# Nanobody variants against bacterial FabZ

The surface this nanobody covers is mostly beta strand, bordered by short loops and part of a helix, and it mixes charged side chains with nonpolar ones. It belongs to FabZ, the 3-hydroxyacyl-[acyl-carrier-protein] dehydratase of bacterial fatty acid synthesis. All structures and binding effects described here come from computation, not measurement.

Target sequence: MPGHPLYDISVIKEILPHRSPFLFVDRVVKFEAGEKITAEKALSFDDFFFAGHFPGNPIMPGVLISEALAQTSGLLLGLTLKETEQSVNQERPIIFFLANVNIKFSTPAKPGETLRLEACLRKKYGRLFFFEVAAYVLNRRIAKGTLALAEGK

Starting binder sequence: EVQLVESGGGLVQPGGSLRLSCAASGFTIDEFSMHWVRQAPGKGLEWIGRINLLGYINYAPSLKSLVTISRDNSKNTLYLQMNSLRAEDTATYYCVRRVIGFDDDDKLHWGQGTTVTVSS

The two are predicted to dock like this:
């Protein structure tokens, strides 16, 4: 179980429309349909955002941690829809947009670390889906808060 | 104010069937994960099943062939259909709304319960 993802990058690319350099989820390690997901992003020295943020002191920008958590949340929805057979009948791909973010950042995430990304689906209202989200490096909390995704057409 | 009101309980003979209802107010039933839980006299709580806010349904393995969960969004009502009832199904049945959280920090809203007695 350790060292083997539940879903790899090829599955993630089938679900999420995001691509390099704006894809911030490498693998899924836990998934409970319609409820919870745990994903990971390895932080490489070569990631584009470290060069400018900040020279001599590379730290992943909080706004990009928020984007990674939003992508993780969208992945929870997309994987759940795939498991309920909603994608089997050539239905159009559902695209989710970030509608709201309220996240607090506790400690920095640095190159060489692996960011663990957690999302749980709390409720929906119409085409809005509300998540509690958190990010960690090992047991150190990087970020925690809430976000909402809007289902597109 | 969030309220859950169960109904449809009563006395039923072994082998019979019964449909329980859970009328919700203060929220729309498909906005949250909804669960059925029961408690037999003198026993602990037993999870029966759930329908989550995306419509995915799961049951306790021991009850899977005996129960069916459904909802009617137009009536804002959750249902539990029970078949082939046995004396051991005698319990108070609760409807529960679950808001999922991290670190086992789920928020639960319980109904008052409806009592089912399976007896000759």
């Amino acid at each position: 179980m350790p060292g083997h993802p539940l879903y790899d990058i090829s599955v993630i690319k089938e679900i999420l429309p995001h691509r390099s350099p704006f894809l911030f989820v490498d693998r899924v390690v836990k998934f409970e349909a319609g409820e919870k997901i745990t994903a990971e992003k390895a932080l490489s020295f070569d990631d584009f955002f470290f060069a400018g943020h900040f020279p001599g002191n590379p730290i992943m920008p909080g706004v990009l941690i928020s984007e990674a958590l939003a992508q993780t949340s969208g992945l929870l929805l997309g994987l759940t829809l795939k498991e309920t057979e909603q994608s089997v009948n050539q239905e159009r791909p559902i695209i989710f947009f970030l509608a709201n973010v309220n996240i607090k950042f506790s400690t920095p995430a640095k190159p060489g670390e692996t960011l663990r990304l957690e999302a749980c689906l709390r409720k929906k209202y119409g085409r809005l889906f509300f998540f509690e989200v958190a990010a960690y490096v090992l047991n150190r909390r990087i970020a925690k808060g809430t976000l909402a995704l809007a289902e597109g057409k | 104010e969030v309220q859950l009101v169960e109904s449809g309980g009563g006395l039923v003979q072994p082998g019979g069937s019964l449909r329980l209802s859970c009328a919700a107010s203060g929220f729309t039933i498909d906005e949250f994960s909804m669960h059925w839980v029961r408690q037999a006299p003198g026993k602990g709580l037993e999870w029966i099943g759930r329908i989550n806010l995306l419509g995915y349904i799961n049951y306790a393995p021991s009850l899977k062939s005996l129960v069916t969960i459904s909802r009617d969004n137009s009536k804002n009502t959750l249902y539990l259909q029970m078949n082939s009832l046995r004396a051991e199904d005698t319990a108070t049945y609760y409807c529960v709304r679950r808001v999922i959280g991290f670190d086992d920090d789920d928020k639960l809203h319980w109904g008052q319960g409806t009592t089912v007695t399976v007896s000759s």

Residues are numbered sequentially along each chain, not by an antibody scheme. Each design is made from the running best and compared with it, beginning with the starting binder.

1. With D103L in CDR3, predicted affinity falls. Neither the binder's aspartate nor the leucine replacing it holds a steady contact with FabZ, so the contacts do not explain the loss. The starting binder remains the running best.

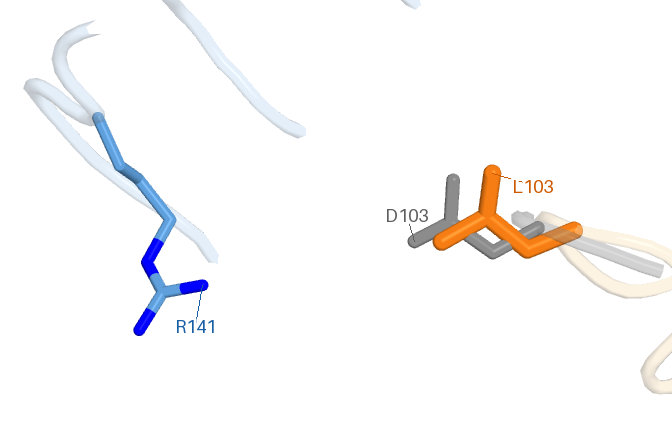
D103L near target Arg141, with the old side chain in gray, the new one in orange and the target in blue. Only one of the repeated predictions is pictured each time, with dashes for its possible hydrogen bonds; the discussion ignores those that don't recur across predictions.

2. R50H in CDR2 leaves predicted affinity about the same. The binder trades a salt bridge to target Glu35 for a hydrogen bond, and its Tyr56 gains contact with target Glu83. These gains may offset the lost charge pairing. The change is not kept.

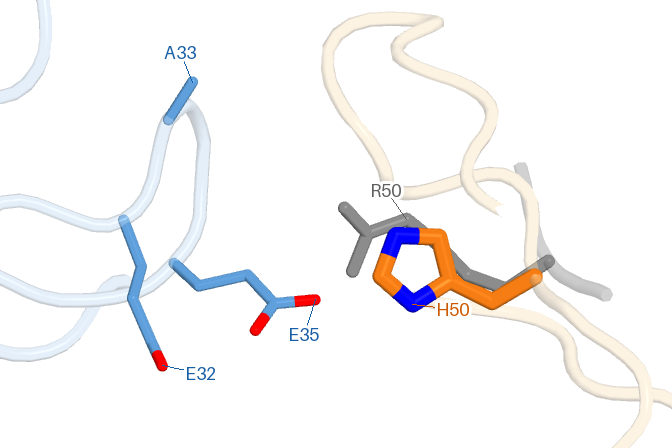
R50H beside target Glu32, Ala33 and Glu35.

3. The design combining F32W in CDR1 with F102W in CDR3 is predicted to bind worse. Binder Phe32 had touched target Lys123, while Phe102 lay across target residues 118 to 120 and 132 to 134. The new complex cannot be modelled reliably. Tryptophan may be too bulky at either position, but their effects cannot be separated, and both changes are dropped.

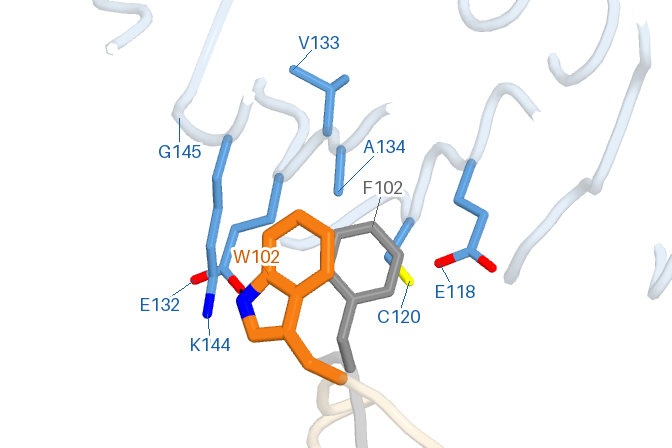
F102W among target Glu118, Cys120, Glu132, Val133 and Ala134.

4. L53Y in CDR2 is expected to reduce affinity. The binder's leucine rests against target Leu121, Lys123 and Lys124. A rigid, larger ring may fit poorly there, although this variant has no dependable modelled placement to support that inference. Leucine stays.

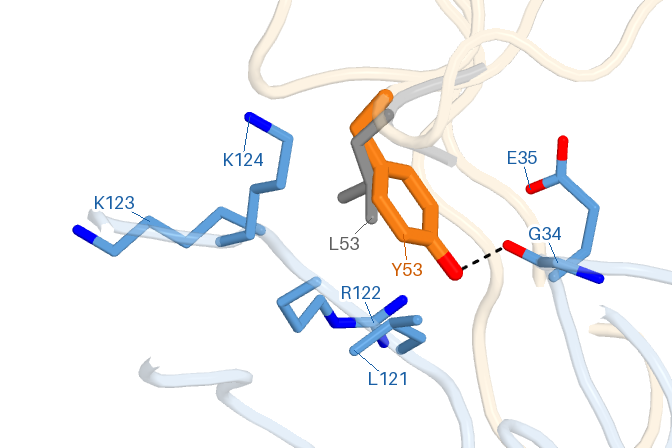
L53Y next to target Leu121, Arg122, Lys123 and Lys124.

5. L54N in CDR2 is computed to be roughly neutral. Leucine had touched target Leu77, Thr80, Leu121 and Phe129, whereas asparagine hydrogen-bonds to the backbone of target Gly34. The binder also gains contacts with target Glu35 and loses CDR1 contacts with Lys123 and Lys124. The exchange appears to balance out and is not carried forward.

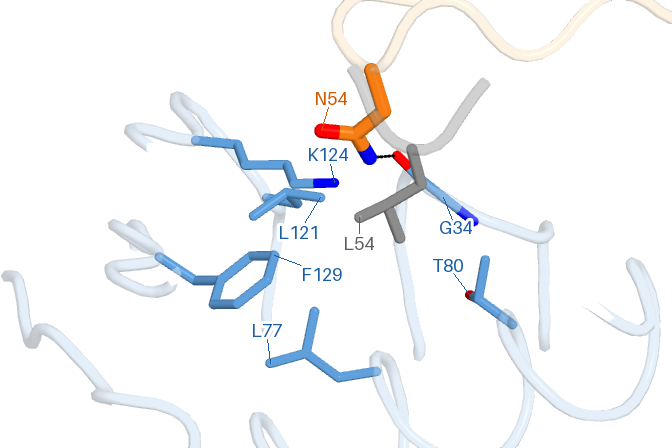
L54N with target Gly34, Leu77, Thr80, Leu121 and Phe129.

6. With Y56I in CDR2, predicted affinity rises. Isoleucine keeps the tyrosine's contacts with target Ala33 and Thr84 and adds Thr80, although contacts with target Leu77 and Lys36 are lost elsewhere. A compact, branched side chain may fit better between this loop and helix. This design becomes the running best.

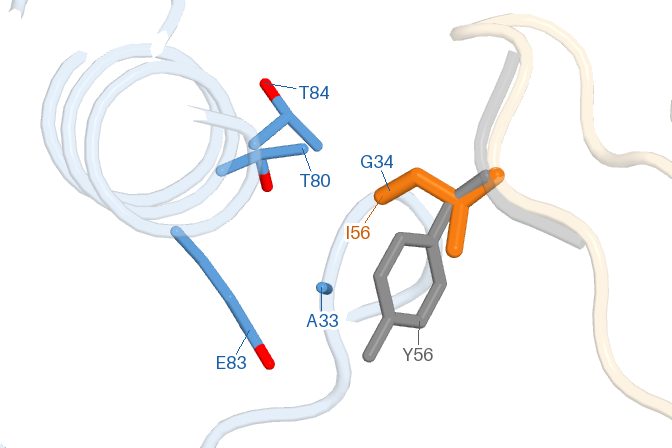
Y56I beside target Ala33, Thr80 and Thr84.

7. I100K in CDR3 makes little difference to predicted affinity. Isoleucine had touched target Glu35 and Cys120. Lysine still lies against Cys120, forms a salt bridge with Glu35 and adds a backbone hydrogen bond to target Arg122. The cost of stripping water from a charge may cancel these gains. The change is set aside.

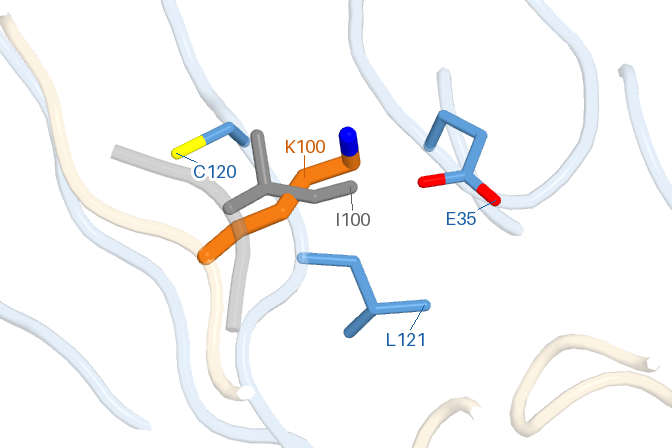
I100K near target Glu35, Cys120 and Leu121.

8. Together, N52S in CDR2 and I100L in CDR3 are expected to enhance affinity. Binder Ser52 touches target Glu35 but lacks the asparagine's hydrogen bonds to Glu35 and the Ala33 backbone. Binder Leu100 retains contact with target Glu35 and Cys120 and adds a backbone hydrogen bond to Arg122. Elsewhere, binder Ser33 and Arg50 gain hydrogen bonds to target Glu35 and Ala33 respectively, while CDR1 loses its bonds to target Lys124. Neither change can be credited alone, and both enter the running best.

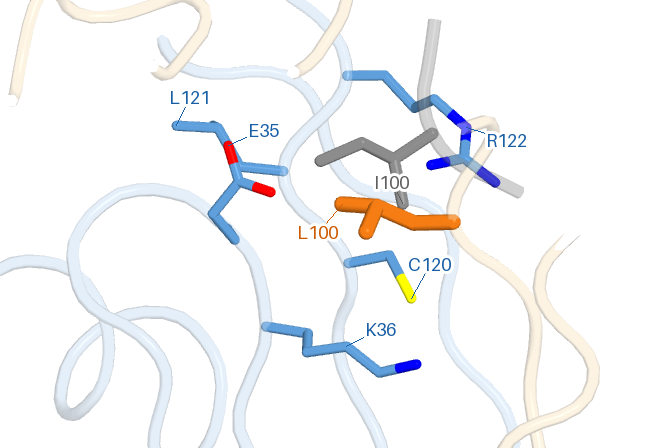
I100L with target Glu35, Lys36, Cys120 and Arg122.

9. With L100M and G101F in CDR3, predicted affinity falls sharply. Methionine still touches target Glu35 and Cys120, and phenylalanine reaches Arg122, but the two positions lose their backbone hydrogen bonds to target Arg122 and Lys36. The salt bridge from binder Arg98 to target Glu35 also goes. Glycine may allow a loop shape that phenylalanine cannot, though methionine could share the blame. Neither is kept.

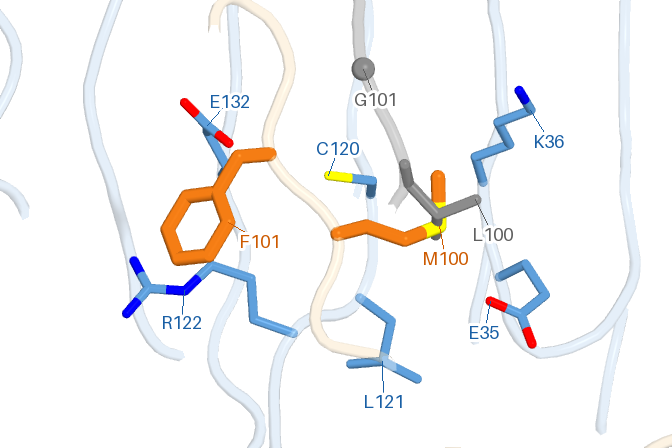
L100M and G101F near target Glu35, Lys36, Cys120 and Arg122.

10. F102E is computed to be strongly unfavorable. Glutamate forms salt bridges with target Arg141 and Lys144 and a hydrogen bond to Tyr136, but gives up the ring's contacts with Glu118, Cys120, Glu132 and Val133. New polar bonds apparently cannot replace coverage of these strands, and the two target glutamates may repel the added charge. Phenylalanine stays.

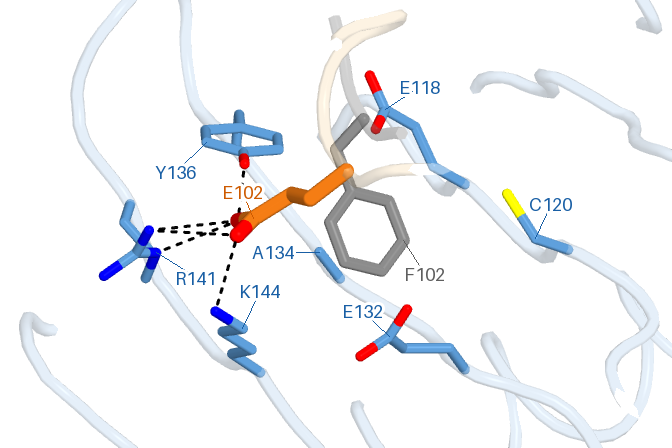
F102E among target Glu118, Glu132, Tyr136, Arg141 and Lys144.

11. The design carrying R98Y in CDR3 is predicted to bind worse. Arginine had formed salt bridges with target Glu32 and Glu35, despite the nearby positive charge of Lys36. Tyrosine finds no lasting partner, and other binder contacts with target Ala33 and Glu35 disappear. Arginine seems to anchor the binder at this acidic patch and is retained.

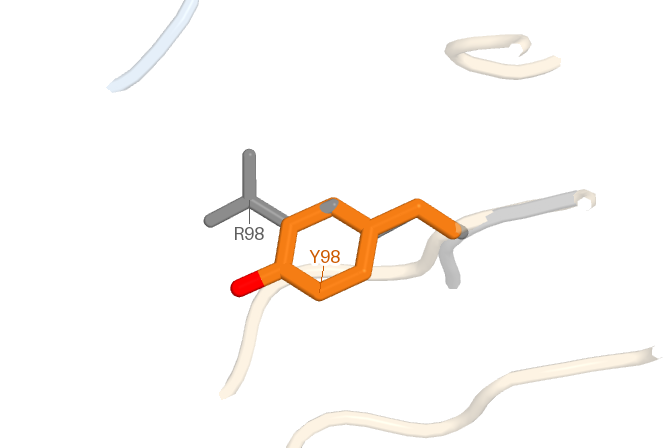
R98Y, with the old binder superimposed on the new pose and no target residue close enough to draw.

12. D103L, made this time on the current running best, is expected to enhance affinity. In this background the binder's Asp103 makes a backbone hydrogen bond to target Glu118, bringing two negative charges together. Leucine keeps the bond, removes that like-charge pairing and lies against target Arg116 and Tyr136. The contrast with design 1 probably arises because the position now touches FabZ. This design becomes the running best.

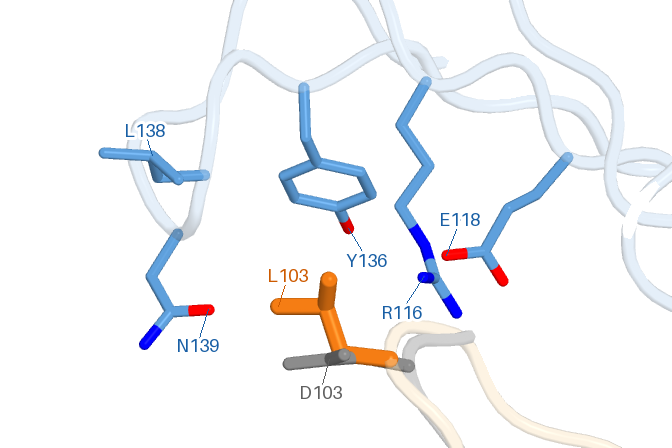
D103L beside target Arg116, Glu118 and Tyr136.

13. Pairing F102L with K107I in CDR3 gives a design predicted to bind far worse. Leucine still reaches target Glu118, Cys120, Glu132 and Val133, but no longer Ala134, Tyr136 or Lys144. Binder position 107 has no consistent contact before or after. Reduced coverage at 102 is the more visible explanation, although the pair does not isolate it. Both changes are discarded.

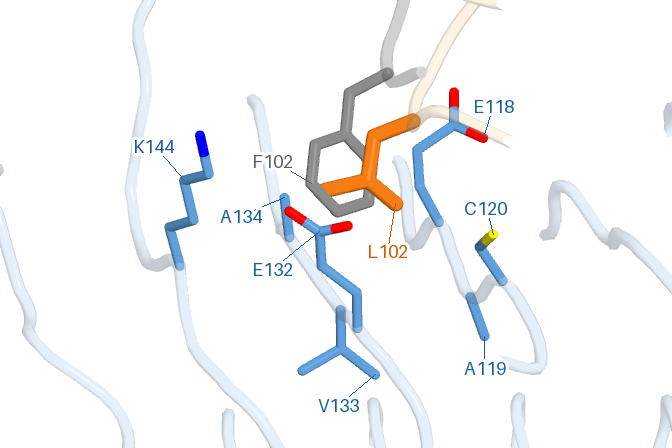
F102L with target Glu118, Cys120, Glu132, Ala134 and Lys144.

14. With F102H, predicted affinity falls steeply. Histidine hydrogen-bonds to target Glu118 and Tyr136 and, through its backbone, to Glu132, but loses contact with Cys120, Val133 and Lys144. A ring alone seems insufficient, which suggests that phenylalanine's size and nonpolar face matter. The running best is unchanged.

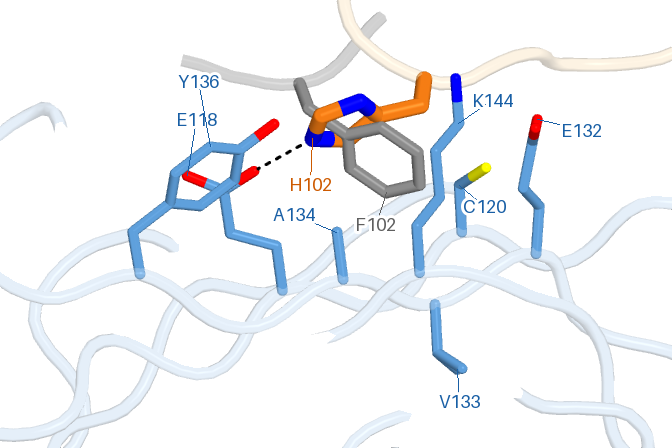
F102H among target Glu118, Cys120, Glu132 and Tyr136.

15. L103I is expected to reduce affinity greatly. Isoleucine keeps the backbone hydrogen bond to target Glu118 and the contact with Tyr136, but misses Arg116. Binder Leu100 and Phe102 also lose touch with target Lys36 and Tyr136 respectively. Branching next to the backbone may shift the loop, though these modest losses only partly explain so large an effect. Leucine is retained.

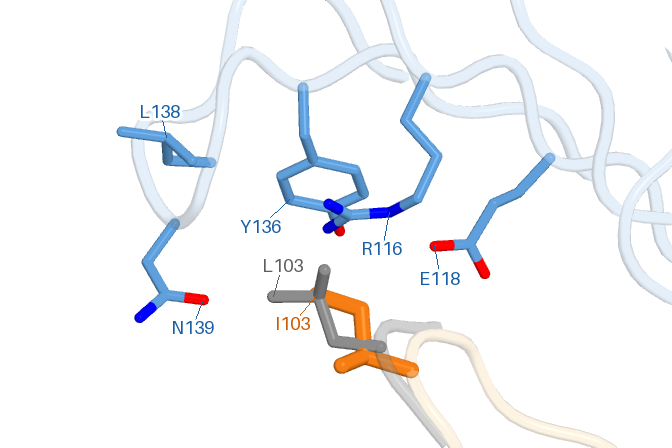
L103I near target Arg116, Glu118 and Tyr136.

16. L103P is computed to be highly unfavorable. The leucine's contacts with target Arg116, Glu118 and Tyr136 all vanish, and proline only grazes Lys144. Proline has no backbone NH to donate and restricts the loop's shape, either of which could explain the loss. The change is dropped.

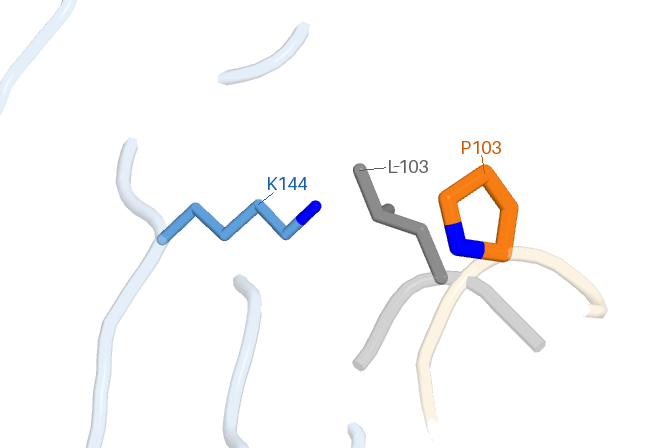
L103P near target Lys144, with the old binder superimposed on the new pose.

17. With L54Q, the design is predicted to bind worse. Glutamine still touches target Leu121 but loses the leucine's contact with Lys124. Polarity alone is an unlikely cause, since asparagine is tolerated in design 5, but glutamine gains no compensating hydrogen bond. Leucine stays.

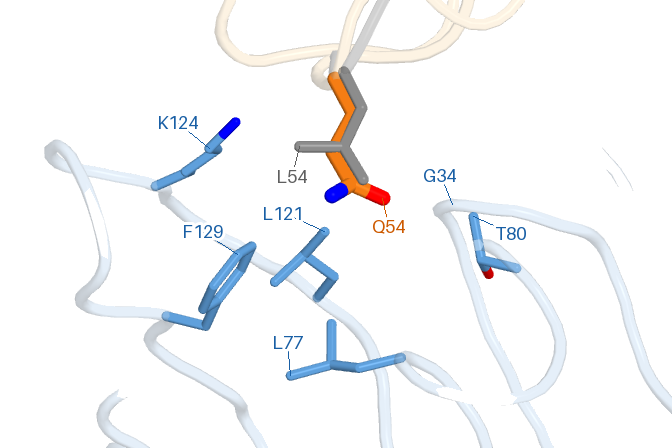
L54Q with target Gly34, Leu121, Lys124 and Phe129.

18. With S52N in CDR2 and V99D in CDR3, predicted affinity rises. The restored asparagine keeps serine's contact with target Glu35 and regains a hydrogen bond to the Ala33 backbone. Neither valine nor aspartate at binder position 99 steadily touches FabZ here. The hydrogen bond may contribute, but so may an indirect effect of V99D. Both changes are carried forward.

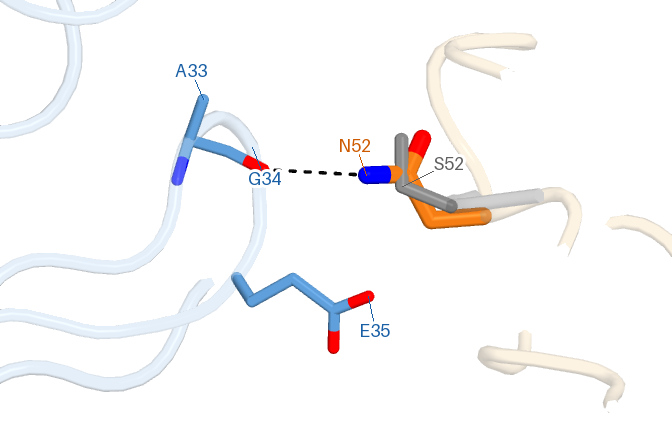
S52N beside target Ala33, Gly34 and Glu35.

Design 18 is the best overall. It differs from the start by Y56I, V99D, I100L and D103L, is predicted to bind far better, and has a confidently modelled interface.

Final binder sequence: EVQLVESGGGLVQPGGSLRLSCAASGFTIDEFSMHWVRQAPGKGLEWIGRINLLGIINYAPSLKSLVTISRDNSKNTLYLQMNSLRAEDTATYYCVRRDLGFLDDDKLHWGQGTTVTVSS

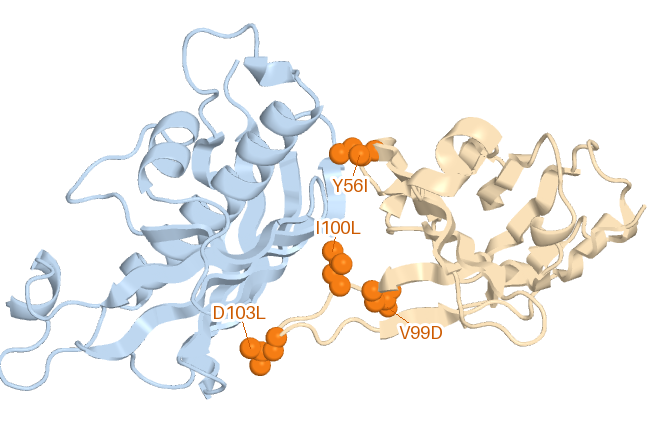
The final complex, with FabZ in pale blue, the binder in pale orange and the side chains that differ from the start as orange spheres.

The predictions favor a binder whose CDR3 lays nonpolar side chains across the FabZ strands and secures them with backbone hydrogen bonds. Binder Leu100, Gly101, Phe102 and Leu103 form this stretch. Phenylalanine at 102 covers the patch around target Cys120 and Ala134, and every design replacing it is predicted to bind worse. Leucine at 103 suits target Arg116 and Tyr136, provided the loop already reaches them.

Around target Glu32, Ala33 and Glu35, the predictions favor positive charge and hydrogen-bond donors. Binder Arg98 supplies charge, supported by Ser33, Asn52 and Arg50, the last of which tolerates histidine. Aliphatic side chains at binder positions 53, 54 and 56 suit the surface from target Leu121 to Thr84. In the final model, binder Asp104 and Asp106 also pair with target Lys30 and Lys36.

On the binder, the predictions argue against polar or charged residues at 102, isoleucine or proline at 103, tyrosine at 53 or 98, and glutamine at 54. Bulk at 101 and leucine or tryptophan at 102 also look best avoided, although each appears only alongside a second change.